How can a binder grip a surface where charged and polar side chains lie beside hydrophobic ones, when every polar group it buries gives up water and needs a new partner? That is the problem this site on a hydrophobin from Puccinia coronata f. sp. avenae poses for a nanobody. The structures and binding outcomes here are computational estimates, and none has been measured.

Target: MQSSSFIALVALLLIQSQVAYSTFLCNDQSKIKSTVGYCMRKINTSDYIYKELRVWKKLGVEMIVMEANKAAPDLSGYTCPDTFLIVNRPVERRVCCQLPKSRATDGILMGYTETQIFQNCYARGT

Starting nanobody: QVQLQESGGGLVQPGGSLRLSCAASGRLPKYYRMSWFRQAPGKEREFVAVAGWSGSNTFYADSVQGRFTVSRDDAKNTVYLQMNSLKPEDTAVYYCAIEEWTFKESEYKYWGQGTQVTVSS

The two are predicted to dock like this:
Amino acid sequence: MQSSSFIALVALLLIQSQVAYSTFLCNDQSKIKSTVGYCMRKINTSDYIYKELRVWKKLGVEMIVMEANKAAPDLSGYTCPDTFLIVNRPVERRVCCQLPKSRATDGILMGYTETQIFQNCYARGT
Amino acid sequence: QVQLQESGGGLVQPGGSLRLSCAASGRLPKYYRMSWFRQAPGKEREFVAVAGWSGSNTFYADSVQGRFTVSRDDAKNTVYLQMNSLKPEDTAVYYCAIEEWTFKESEYKYWGQGTQVTVSS
């Protein structure tokens, strides 16, 4: 029984470590007022095998974006887990934004220009 | 290399106004934001305001909200801080800074030399 409890405790501590490492906040009061966390990556030429993303190319989309997960229901932190893929490619950036409604959406994915991202976001580490 | 030059500081009476300028030159990134900070004697540097793009997403510290206005002239790479209803508590060296968008983290990497603002009767 003690061995089982120790293994569970160690596993729980490891899980907590992984969450803390990947968590980020959107409350930097020295930056623009951008309070919502997002995960994003640049659109890639390999993405254009999908018809929907070829449409996004015509709209000038350069970044594929999705809202970041809340780290926990009652916490203010966000996470972009390492296993999280955007159209089969890893997340590249974690950002805090106040983004306008995208004209390029597909489920939880949203397309933006680089200008829109730089105007409305600030970066939070990888 | 980026250079920042503040100007417009000086001595002013309480209730008065000043307009600060900060001109950026050198090798500027395609996208950058300019912010104002201040440091009073014996205190830590504190955020004052950041100029948002086209006026949106502009942000002010609570202590200056409603009294200070930040604006930007993109053609001149210059940011302005209009300071109205000045109080003795606003006495500080005022610095401008450029927020650099790096791969990992947005950081204030480039700073001006500062301009002194003194609010005293």

Residues are numbered sequentially along each chain, without an antibody numbering scheme. Every change is in the binder, and each variant is made from the best design so far and compared with it.

What happens with W101→L in CDR3? Binding is predicted to be greatly impaired, and the starting design stays. The tryptophan lies against target M40, V95, I117, F118, C121, Y122 and A123, whereas the leucine variant has no reliable modelled position. In this setting, the smaller side chain probably leaves too much of that largely hydrophobic patch uncovered.

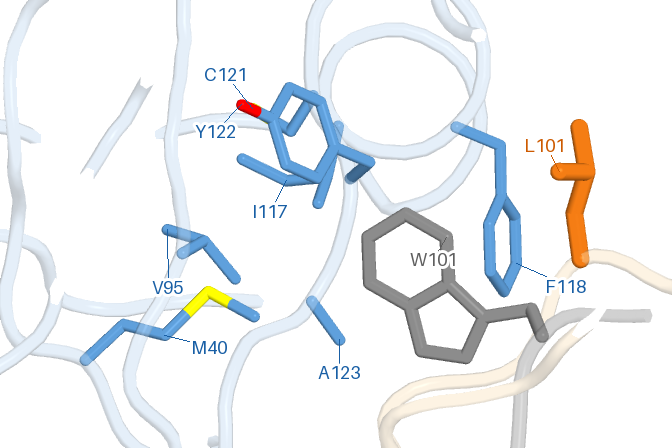
W101→L beside target V95, F118 and Y122, with the old side chain gray, the new one orange and target residues blue. Each close-up shows one of several predicted models, with close polar atoms joined by dashes; the text goes by what most predictions agree on, which may be fewer bonds.

And F103→G, in the same loop? This is predicted to improve binding and is carried forward. Phenylalanine only grazes target R93 and T126, and glycine still grazes R93. Elsewhere, binder K30 gains a salt bridge to target E114, binder N57 a hydrogen bond to the target Q119 backbone, and binder W101 contact with R93. Shedding a little-used ring may let the binder settle better.

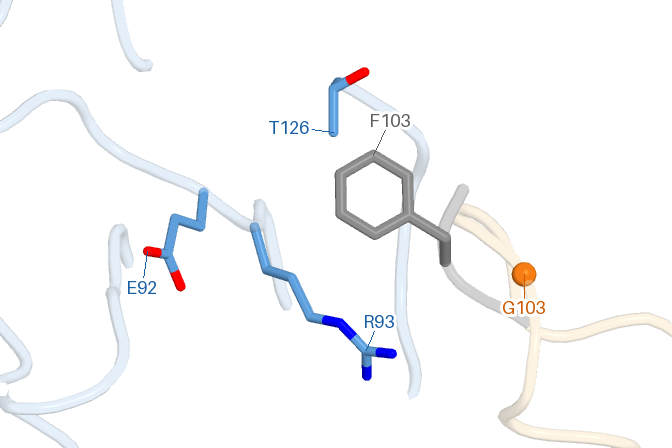
F103→G near target E92, R93 and T126.

How does E99→T + S106→R in CDR3 fare? Predicted binding falls sharply, so both are dropped. E99 rests against target K31, while S106 touches target Y122 and hydrogen-bonds to the A123 backbone. The variant cannot be placed confidently. Arginine may crowd the serine's spot, but either change could be responsible.

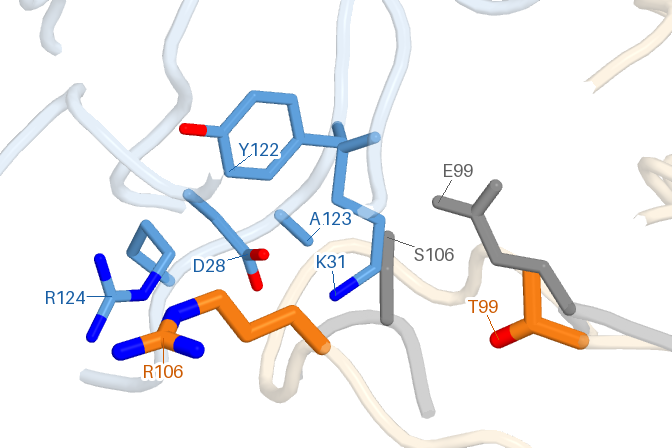
E99→T + S106→R laid onto the earlier pose, near target K31, Y122 and A123.

What of W53→V in CDR2 + E105→D in CDR3? Predicted binding is about the same, and neither is kept. Valine touches target Q119 as tryptophan does. The shorter aspartate still meets target R124 but loses the salt bridge to it and a hydrogen bond to the G125 backbone. New contacts from binder R33 to target F118 and binder F59 to target Q29 may compensate.

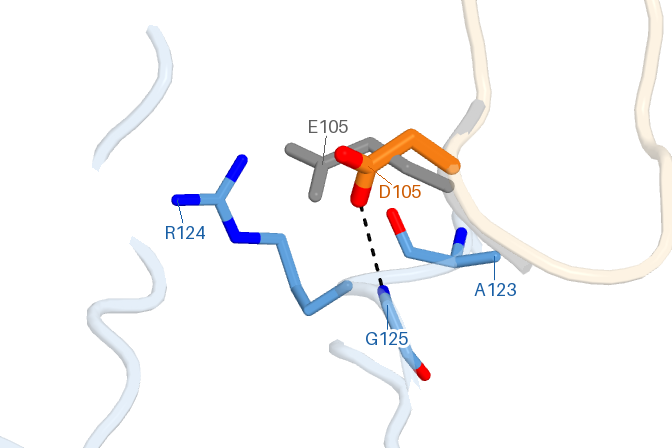
E105→D beside target A123, R124 and G125.

Does K104→R in CDR3 make a difference? Predicted binding is essentially unchanged, so lysine stays. Both residues touch target T126 and form a backbone-to-backbone hydrogen bond with target G125. That bond needs no particular side chain, which may explain the tolerance.

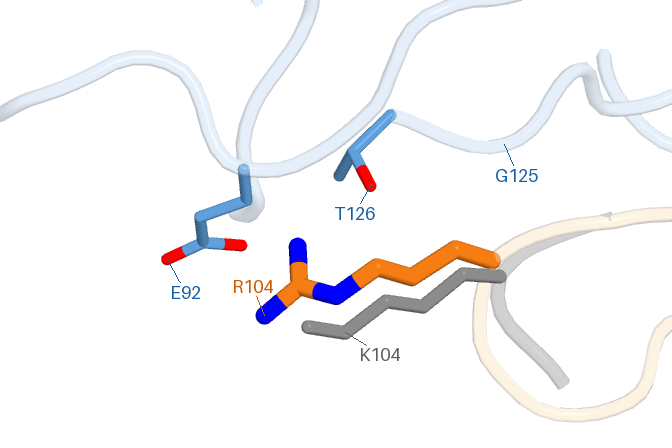
K104→R near target E92, G125 and T126.

What does S106→D do alone? It is predicted to impair binding severely and is discarded. No dependable complex emerges to show why. Serine sits close against the target A123 backbone, where a larger, charged group would plausibly be hard to accommodate.

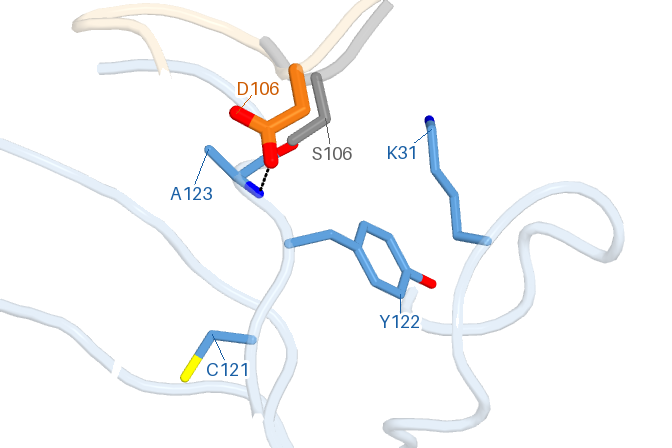
S106→D near target K31, Y122 and A123.

How about Y108→T in CDR3? A large loss of binding is predicted, and tyrosine stays. It lies along target S30 and K31 and hydrogen-bonds to the S30 backbone. The variant's placement is uncertain, but threonine, despite its hydroxyl, is probably too short to do the same.

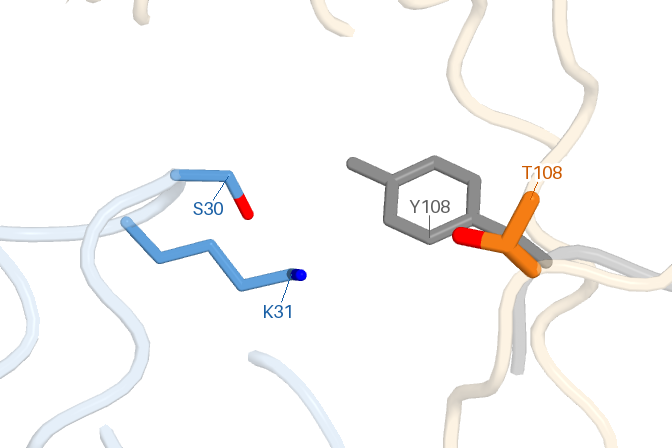
Y108→T beside target S30 and K31.

What follows from W53→Y + W101→L? The pair is predicted to improve binding and joins G103 in the best design so far. Tyrosine preserves the contact with target Q119. Leucine covers less of the hydrophobic patch, keeping target F118, but the backbones of binder L101 and T102 now hydrogen-bond to target R93, and that of binder S106 to target K31. Since W101→L fared badly before, its effect seems to depend on context, perhaps G103, Y53 or both.

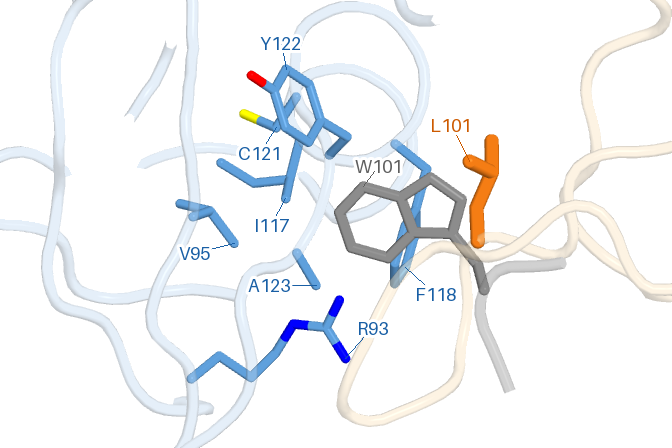
W101→L near target R93, F118 and Y122.

What is the effect of G55→E in CDR2? Predicted binding is much weaker, and the change is set aside. Glycine makes no steady contact with the target and the variant has no trustworthy pose, so contacts do not explain the loss.

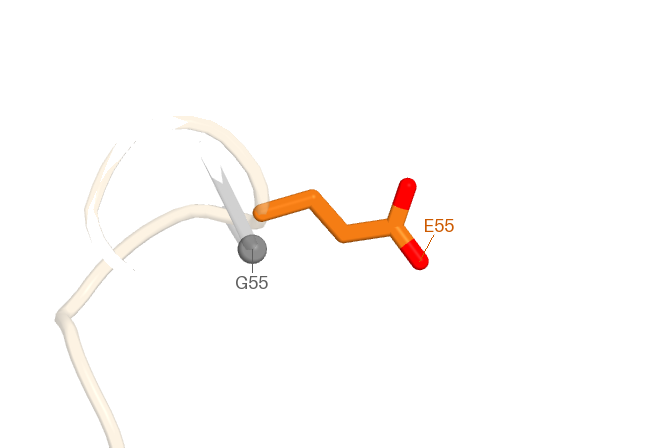
G55→E, with no target residue close enough to be drawn.

Where does Y53→M + L101→E lead? It is predicted to impair binding heavily, and neither change stays. Y53 touches target Q119 and L101 touches target F118, but the variant's arrangement is unresolved. A charge beside F118 could be costly, although methionine's share is unknown.

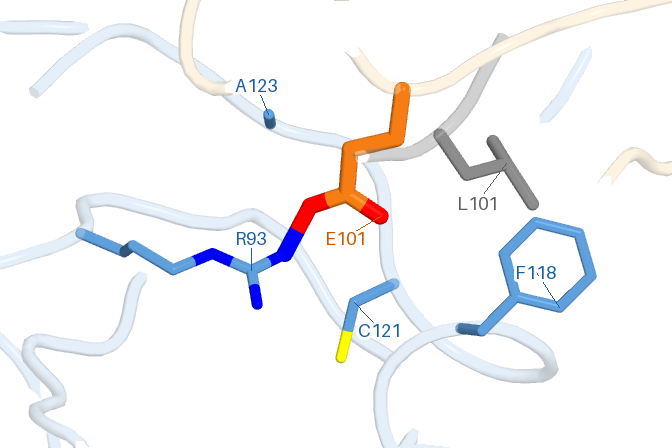
L101→E near target R93, F118 and A123.

And K104→Y + Y108→R? Computed binding drops steeply, so both are rejected. With no reliable pose, the fate of the K104 backbone bond to target G125 is unknown. Losing the tyrosine against target S30 and K31 is a plausible cause, given the threonine result, but this pair cannot establish it.

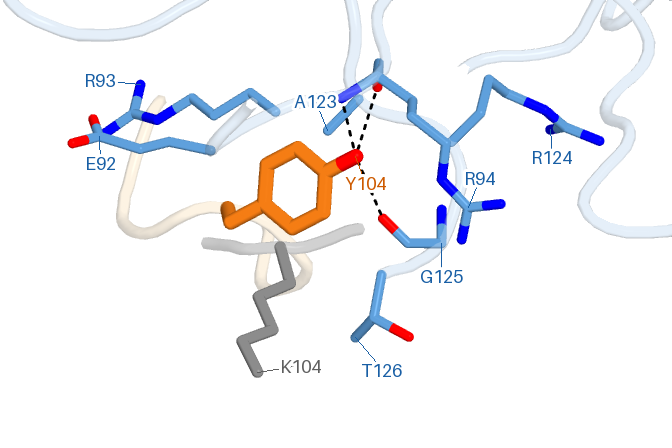
K104→Y near target R93, R124 and G125.

How does L101→K + E105→D compare? This variant is predicted to bind far less well and is not kept. It yields no convincing complex. Lysine would bring a positive charge near target F118 and R93, while aspartate may again forfeit the salt bridge to target R124. An earlier pair tolerated D105, which casts suspicion on lysine without isolating it.

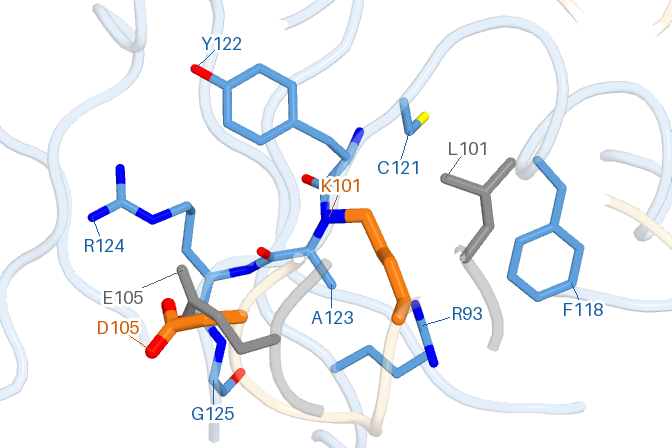
L101→K + E105→D laid onto the earlier pose, near target R93, F118 and R124.

What comes of N57→R in CDR2 + E100→D in CDR3? Binding is predicted to improve, and both are carried forward. Asparagine touches target I32 and hydrogen-bonds to N120 and the Q119 backbone. The longer arginine instead bonds to target S34, Q98 and the backbones of K33 and N120. Binder S56 picks up the Q119 backbone, while binder T102 loses its bond to target R93. Neither acid at position 100 makes steady contact, so arginine is the likelier contributor, though it is not tested alone.

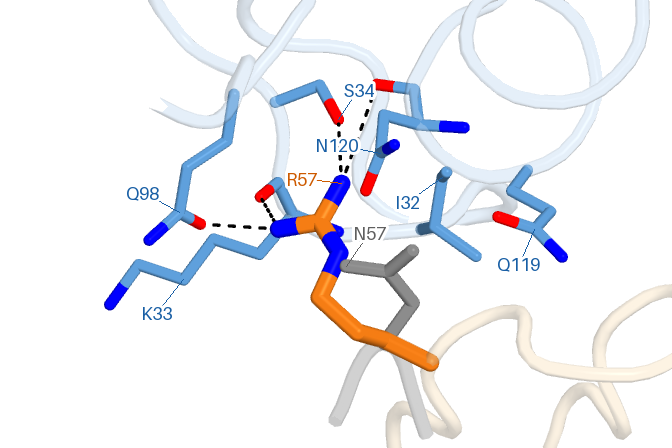
N57→R among target K33, S34, Q98 and N120.

What about G55→Y + Y108→F? The pair is predicted to impair binding greatly and is dropped. G55 only brushes target Q119, and the variant cannot be positioned reliably. Phenylalanine keeps the ring at 108 but lacks a hydroxyl to offer the target S30 backbone. That omission or the added bulk at 55 could be to blame.

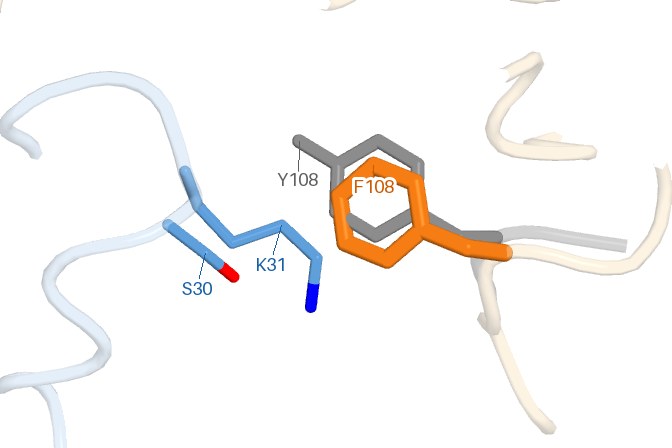
Y108→F laid onto the earlier pose, beside target S30 and K31.

How does R33→H in CDR1 turn out? It is predicted to impair binding, so arginine stays. Histidine keeps the contact with target I32 but loses the hydrogen bonds to the target F118 and C121 backbones, probably for lack of reach. New contact between binder Y53 and target F118, and a salt bridge from binder E99 to target K31, apparently do not make up for this.

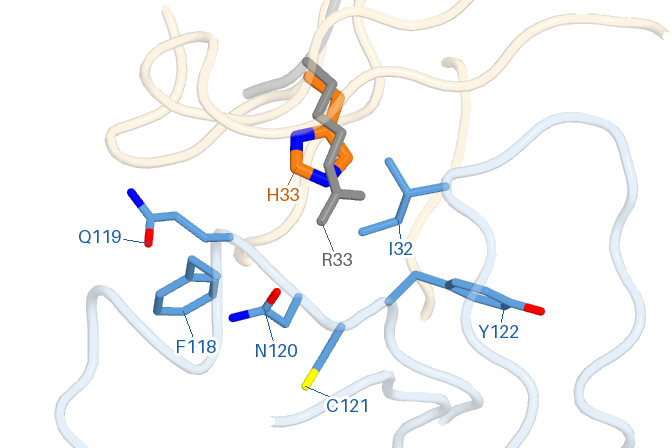
R33→H near target I32, F118 and C121.

What results from Y53→V + G55→E? Together they are predicted to improve binding, and both are kept. Valine rests against target Q119, which tyrosine by now only skims, while glutamate makes no steady contact. Binder R57 trades a hydrogen bond to target Q98 for one to N120, binder T102 regains target R93, and binder S56 leaves Q119. E55 fared badly earlier, so neighbouring V53 or R57 may accommodate it, but the contacts do not settle this.

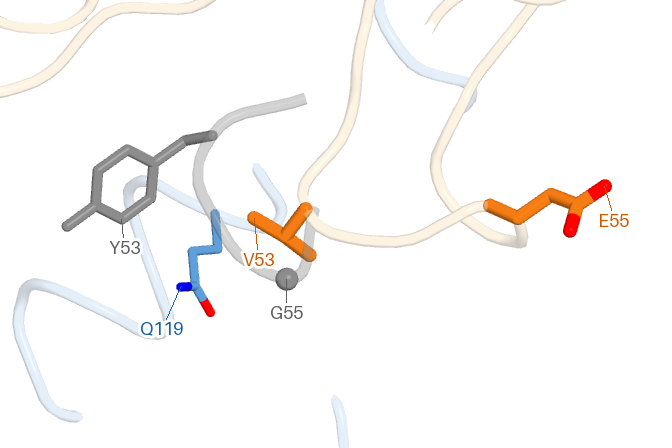
Y53→V + G55→E near target Q119, with the old binder laid onto the new pose.

That variant is the best overall, carrying W53→V + G55→E + N57→R + E100→D + W101→L + F103→G. It is predicted to bind far better than the starting design, with a confidently modelled interface.

Final nanobody: QVQLQESGGGLVQPGGSLRLSCAASGRLPKYYRMSWFRQAPGKEREFVAVAGVSESRTFYADSVQGRFTVSRDDAKNTVYLQMNSLKPEDTAVYYCAIEDLTGKESEYKYWGQGTQVTVSS

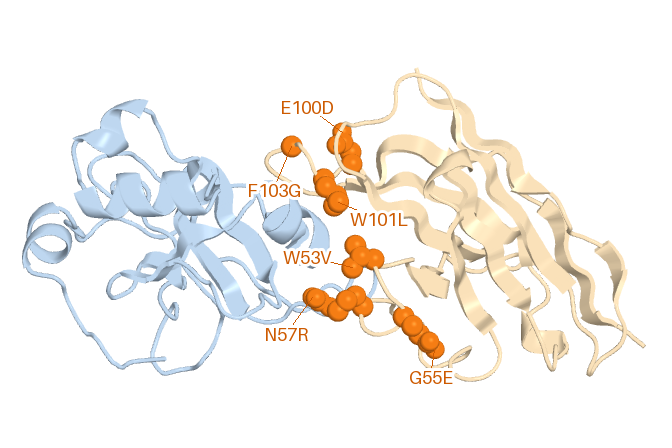
The final complex, with the target pale blue, the binder pale orange and side chains that differ from the start as orange spheres.

What does this target want from a binder? The predictions favor hydrogen bonds involving backbone, supported by modest hydrophobic contact. In CDR3, they favor an uncharged hydrophobic residue at 101 against target F118, glycine at 103, a small serine at 106 beside target A123, and tyrosine at 108 along target S30 and K31. The backbone of binder 101–103 engages target R93, position 104 accepts lysine or arginine, and glutamate at 105 reaches target R124.

Elsewhere, they favor long hydrogen-bond donors: arginine at 33 for the target F118 and C121 backbones, and probably at 57 for target Q98 and N120. Valine suffices at 53 against target Q119. Binder K30 and Y31 meet target E114, while binder F37, F47, V50 and F59 cover parts of the target's Q29–K33 loop.

The predictions argue against a charge at 101 or 106, replacing Y108, or shortening R33, although some of this evidence comes only from paired changes. They also caution against judging a change outside its setting, since L101 and E55 each fare badly alone yet belong to the final design.